# Mutations in a helical minibinder directed at a FeoA-like domain

The surface covered by the binder was a patch of β-strands and adjoining loops on a ferrous iron transporter FeoA-like domain-containing protein from Comamonadaceae. Every structure and binding outcome described here was predicted by computation, and none was measured.

Target sequence: MLTNLNQATVRQWHRIAAHSAHHPRLLELGFLPLENVRVLQRSWFKTGALVVQVGDAVFGLRPDEAVQIEVHPHHEALAEPIAA

Starting binder, 79 residues: MSEEERELEELIEEETMLALAYLKVAEKLGLDYDDVIEMFIEGKGDRLRYKIYVEELGRTEEEFRRAVRRARRKLRERR

Predicted structure:
């Protein structure tokens, strides 16, 4: 199911959608199509900032950045049974 | 620009650095990040956290405590 990084389940690996239309600056940081990504933790401040791992790098993202990044759950090899 | 925005950026950066430290702990131990976080939340792994924080990142445990204290104060100021 397609979602965005700001609403992704914490600590669960996701994959950036091939057609995600996020800002080029995020591409420069390494948020590339089909790249593995997960939210490591959410800030408990009202800003909603997220600490995100993409590949081997870690970045803090603001909510208005994270919502731009469309993702799918990445546990597809183990998630194929989710239809069961 | 604003003092509030600067403090927020500092808190985000501090959280990011802590997360990186725990990711390095996970790598060194062959554990998943979730396992390391659970150790930390349960109060376990302080020696390992200290080792990574001091030896790898050149920081102190007191810097972590200061960041937590700062975050709590900011929450009170937000109401």
């Amino acid at each position: 199911m397609l979602t965005n990084l700001n609403q992704a389940t914490v600590r669960q690996w996701h994959r950036i959608a091939a057609h995600s239309a996020h800002h080029p600056r995020l591409l420069e940081l390494g948020f590339l199509p089909l790249e593995n990504v997960r939210v490591l933790q959410r800030s408990w401040f009202k800003t909603g900032a997220l600490v995100v791992q993409v590949g081997d790098a870690v970045f803090g993202l603001r909510p208005d950045e994270a919502v731009q990044i469309e993702v799918h759950p990445h546990h597809e090899a183990l998630a194929e049974p989710i239809a069961a | 620009m604003s003092e509030e925005e600067r403090e927020l950026e500092e808190l985000i950066e501090e959280e990011t650095m802590l997360a990186l430290a725990y990711l390095k702990v996970a790598e060194k131990l062959g554990l998943d990040y979730d396992d390391v976080i659970e150790m930390f939340i349960e109060g376990k792994g302080d020696r390992l956290r200290y080792k990574i924080y001091v030896e790898e990142l050149g920081r102190t445990e007191e810097e972590f405590r200061r960041a937590v204290r700062r975050a709590r104060r900011k929450l009170r100021e937000r109401r």

The target's strands contributed R38, L40–R42, L50, V51, Q53 and V58–L61 to this patch, and its loops contributed R11, S43–K46, A49 and D56. Each mutant was built on the current lead, meaning the best design up to that point, and compared with it. The first lead was the starting binder, which could not be placed reliably on the target.

## Binder helices 1, 2 and 4

The binder bearing I12F, in helix 1, was predicted to stick to the target less well than the current lead. The mutation exchanged a branched aliphatic side chain for a larger aromatic one. Neither version had a dependable binding mode, so contacts could not explain the loss.

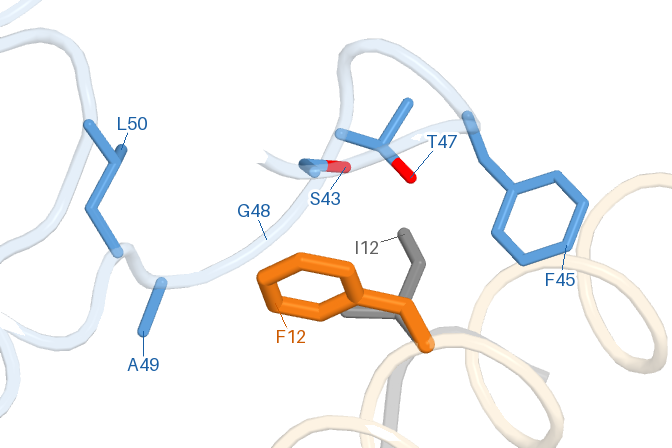
I12F near target S43, F45 and T47–L50, with the old side chain in gray, the new one in orange and target residues in blue. These views use one predicted model apiece and draw its polar contacts as dashes; the text follows the consensus of the predictions, so the two can differ.

The mutant combining Y33L in helix 2 with L75Y in helix 4 was a worse predicted binder than the current lead. It removed an aromatic ring and hydroxyl from one helix and added them to another. Its placement remained uncertain, and the two effects could not be separated.

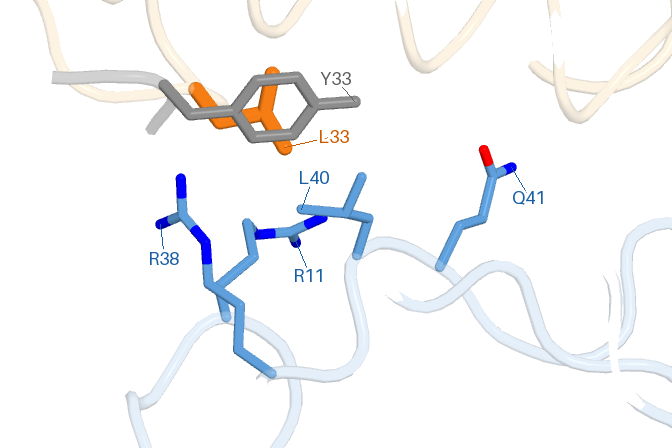
Y33L near target R11, R38, L40 and Q41.

When Y33L was modeled with L8I, in helix 1, the complex was destabilized. Again, no reliable contacts emerged. The Y33L mutation common to both double mutants was a possible cause, but it was never tested alone.

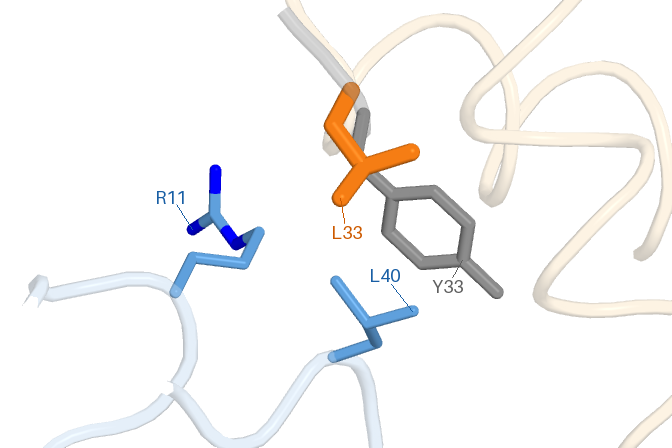
Y33L beside target R11 and L40.

With L75I introduced alone, the predicted complex was about as tight as before. This helix 4 mutation preserved size and hydrophobicity, and the binder still had no well-defined position. It was not kept.

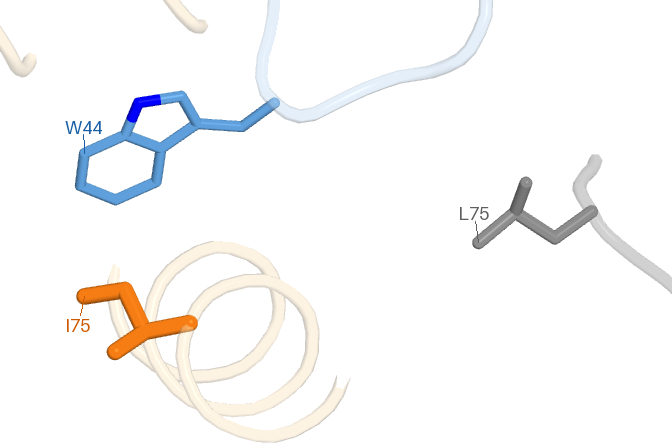
L75I beside target W44.

## Helix 1 and the target's strands

The binder bearing E15K was expected to hold the target more weakly than the current lead. The mutation reversed a charge in helix 1, but the models were too uncertain to identify a partner for either side chain.

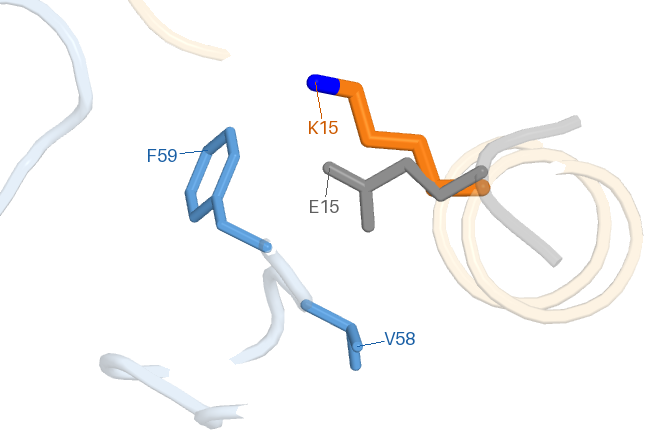
E15K near target V58 and F59.

The E15A mutant was also a poorer predicted binder, with no settled orientation. Since removing the charge and reversing it were both unfavorable, the glutamate itself may have been useful.

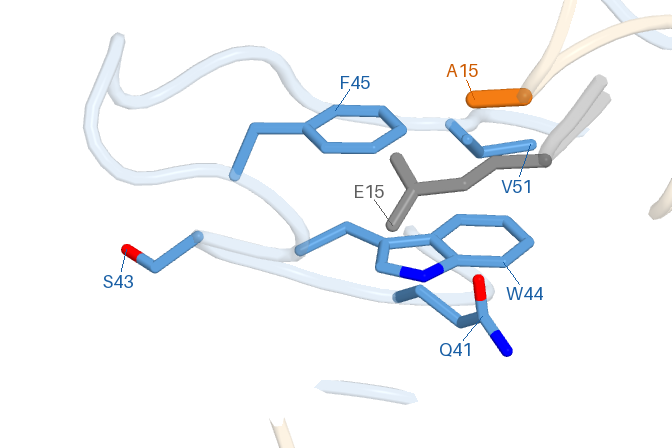
E15A near target Q41, S43–F45 and V51.

When T16V was modeled, the complex was stabilized. The binder now took up a defined position, with its V16 resting against V58 and F59 on a target strand. Valine has nearly the shape of threonine but carries a methyl in place of the hydroxyl, which probably made it easier to bury against these nonpolar residues. This mutant became the current lead.

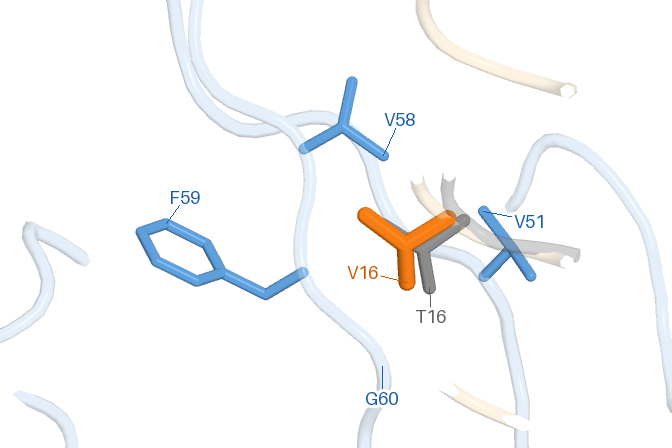
T16V beside target V51 and V58–G60.

Introducing I12F into this new lead made the predicted complex far weaker. Binder I12 had contacted T47 and A49 in the target's loop, whereas the mutant could no longer be placed with confidence. The larger ring may have been hard to accommodate in this particular arrangement of the interface.

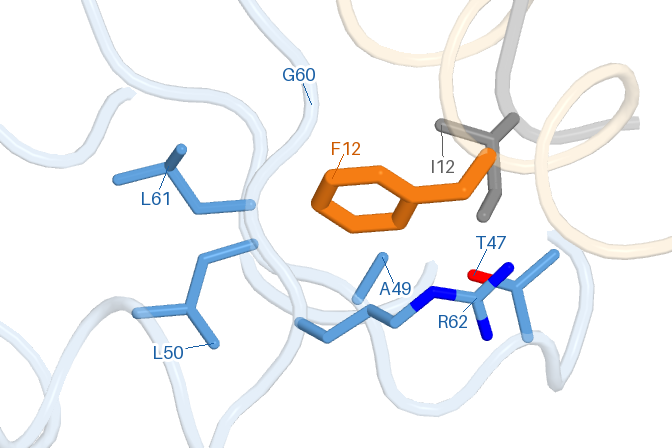
I12F near target T47, A49, L50 and G60–R62.

## Contacts with the target's loops and neighboring strands

The binder bearing both L23R and R78F was predicted to stick far less well than the current lead. In the lead, L23 of helix 1 lay against target L40 and Q53, and R78 of helix 4 only grazed target W44. The mutant had no reliable binding mode. Placing a charge next to target L40 was a plausible cause, although neither mutation was tested separately.

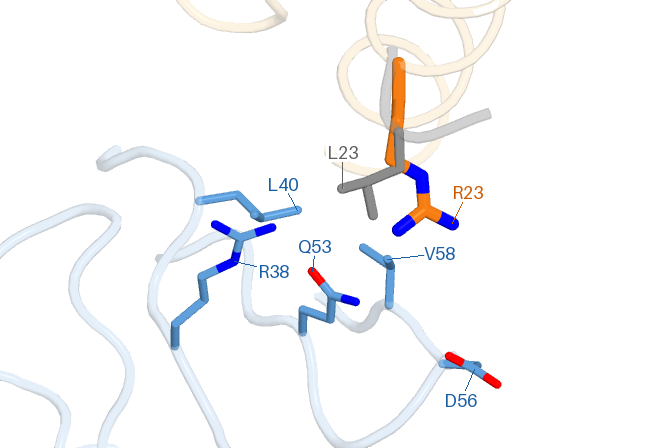
L23R near target R38, L40, Q53, D56 and V58.

The R70E mutant was a worse predicted binder than the current lead. R70, in binder helix 4, had rested on target F45, and the binder's placement became uncertain without it. Arginine can lay its long chain and positive end against an aromatic ring, an interaction that the shorter, negative glutamate would probably reproduce poorly.

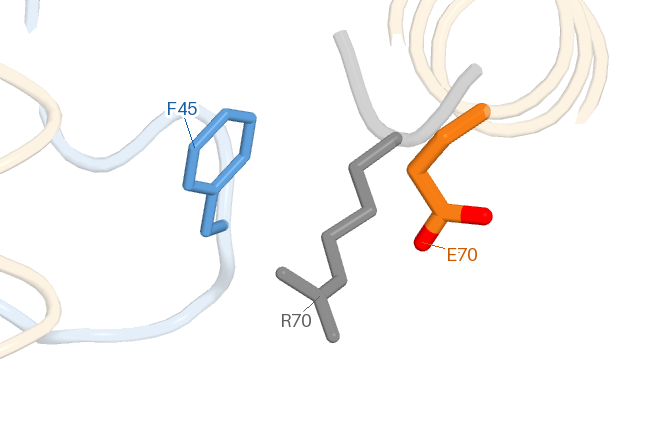
R70E beside target F45.

When Y33I was modeled, the complex was strongly destabilized. Binder Y33 had nestled against target R11 and L40 and formed a hydrogen bond to target Q41, while the mutant lost its defined position. Isoleucine has neither the broad ring nor the hydroxyl, so both packing and polar contact may have mattered. The earlier mutants containing Y33L were consistent with this reading.

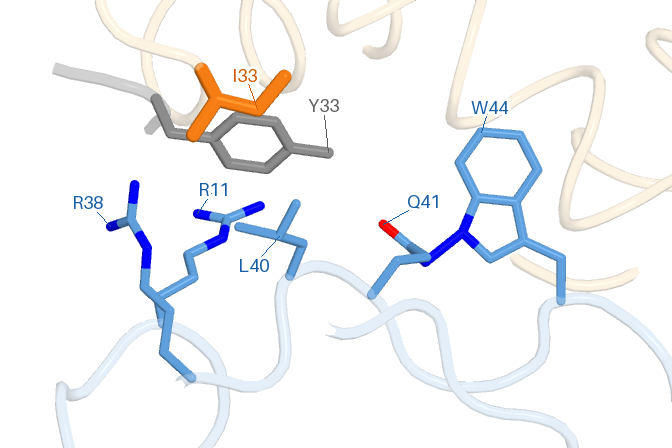
Y33I near target R11, R38, L40, Q41 and W44.

With E15L introduced, the computed complex was much weaker. Binder E15 had lain against target S43, W44, F45 and V51 and formed a hydrogen bond to the backbone of W44. Leucine offers nonpolar surface but cannot make that bond, which may be why no dependable binding mode remained.

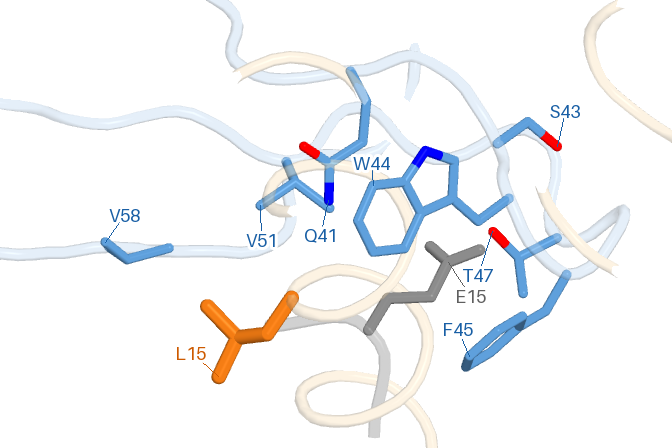
E15L near target Q41, S43–F45, T47, V51 and V58.

The binder bearing E15N was likewise predicted to hold the target far less well, and its position was unresolved. Asparagine can form hydrogen bonds, but it is neutral and one carbon shorter than glutamate. Polarity alone thus seemed insufficient, and the site probably required glutamate's reach, its charge or both.

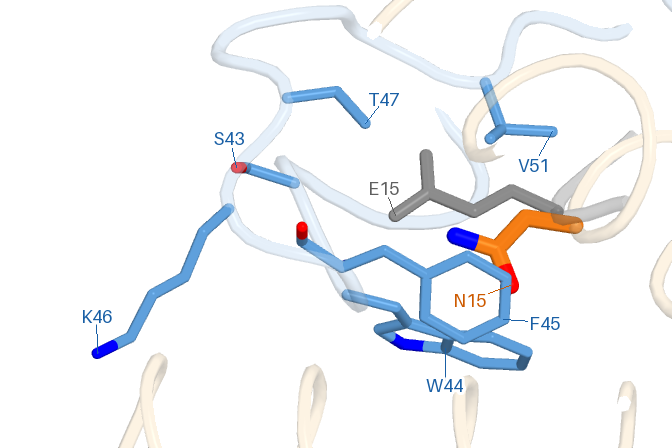
E15N near target S43–T47 and V51.

The R78L mutant was a far better predicted binder than the current lead. Where the arginine had made only marginal contact with target W44, the leucine settled against it. A compact nonpolar side chain probably covered the indole ring better than a flexible, charged one did. Elsewhere, binder L11 lost its contact with target F45. R78L was carried forward alongside T16V.

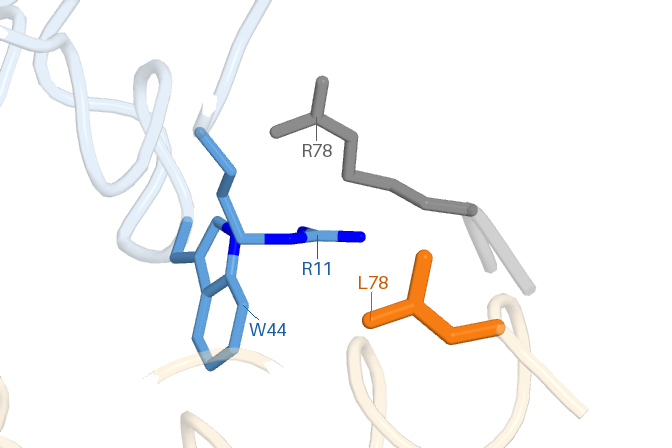
R78L with target W44 and R11.

## Helices 1, 3 and 4 and the target's S43–A49 loop

When I12F and R49F were modeled together on this lead, the complex was greatly stabilized. Binder I12 had touched target T47 and A49, whereas F12 reached across target S43, K46, A49, L50 and G60. Binder position 49, in helix 3, had no persistent target contact as either arginine or phenylalanine.

The contacts along the loop also shifted. Binder L8 moved from target T47 to F45, and binder E9 gained both side-chain contact and a salt bridge with target K46. Binder L11 left target T47, and binder E15 no longer lay against W44, although it kept its hydrogen bond to that residue's backbone.

I12F had been unfavorable alone in two earlier backgrounds, so its effect may have depended on R78L, R49F or both. R49F could have acted indirectly through the binder's own fold, but no mutant isolated it. Both mutations were carried forward.

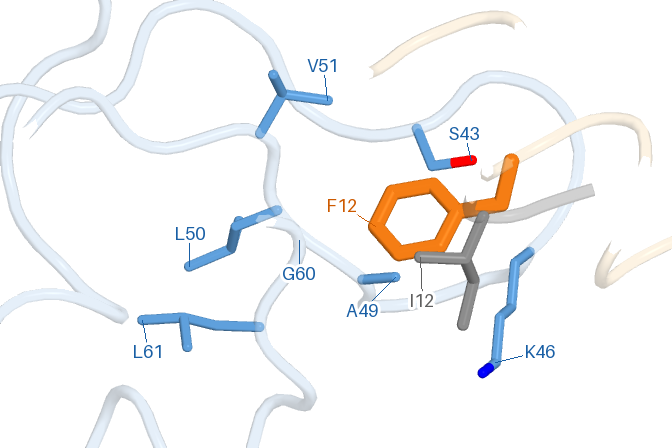
I12F near target S43, K46, A49–V51, G60 and L61.

Introducing E15I made the predicted complex far weaker than that of the current lead. Binder E15 by then formed hydrogen bonds to target Q41, S43 and the W44 backbone, and lay against S43 and F45. Isoleucine could supply none of those bonds, and the mutant could not be positioned reliably. Every replacement tried here lacked the carboxylate, the likeliest reason that all were unfavorable.

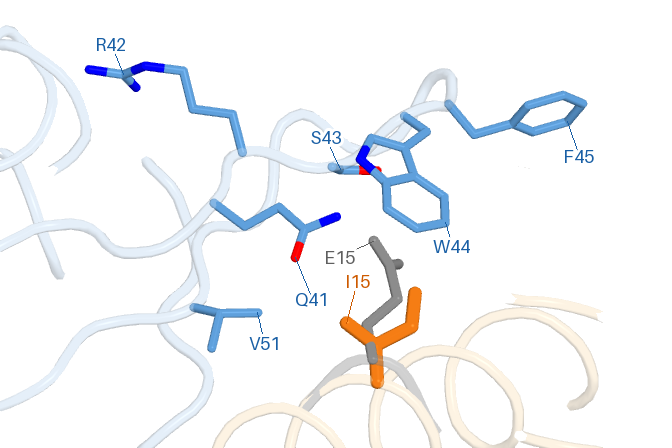
E15I near target Q41–F45 and V51.

The binder bearing K74D was predicted to stick much less well than the current lead. K74, in binder helix 4, had spanned target W44 and F45, whereas aspartate retained contact only with W44. Its short side chain apparently could not cover both rings. As with R70E, a negative charge was probably also a poor partner for aromatic faces.

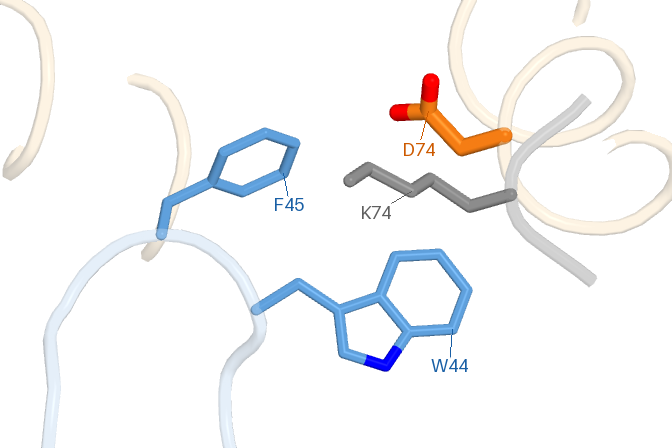
K74D beside target W44 and F45.

## The assembled interface

The best design overall carried I12F, T16V, R49F and R78L. It was predicted to bind far better than the starting binder, and its interface was modeled with confidence.

Final binder sequence: MSEEERELEELFEEEVMLALAYLKVAEKLGLDYDDVIEMFIEGKGDRLFYKIYVEELGRTEEEFRRAVRRARRKLRELR

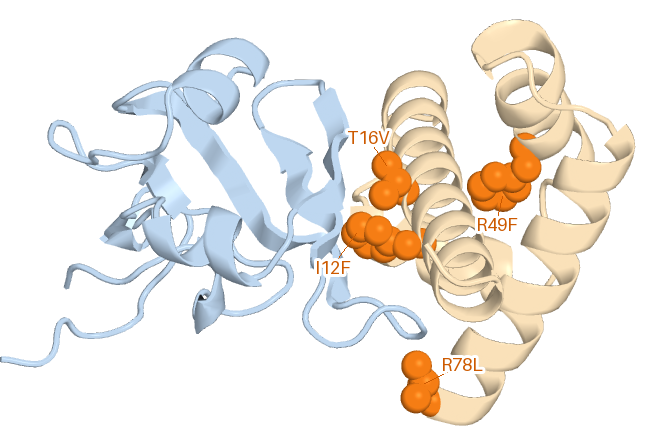
The final complex, with the target in pale blue, the binder in pale orange and the side chains that differ from the start as orange spheres.

## What the target surface favored

On the target's strands, the predictions favored nonpolar side chains from helix 1. Binder V16 lay against target V51, V58 and F59, with binder L20 and L23 continuing the contact over target V58 and Q53, respectively. At the edge of the patch, binder Y33 covered target R11 and L40, and binder D34 formed a salt bridge with R11.

The target's W44 and F45 favored leucines and long, positively charged side chains. Binder L75 and L78 met W44, binder L8, L11 and R70 met F45, and binder K74 spanned both. Beside these rings, the predictions consistently preferred glutamate at binder position 15, where it bonded to target Q41, S43 and the W44 backbone. Binder E9 paired with target K46. Phenylalanine at binder position 12 fitted between loop and strands, but was favorable only in the company of R49F and R78L.

The predictions argued against replacing binder E15, exchanging Y33 for an aliphatic residue, or placing acidic residues at positions 70 and 74. They also disfavored threonine at position 16 and arginine at position 78 relative to their nonpolar replacements and, less certainly, arginine at position 23.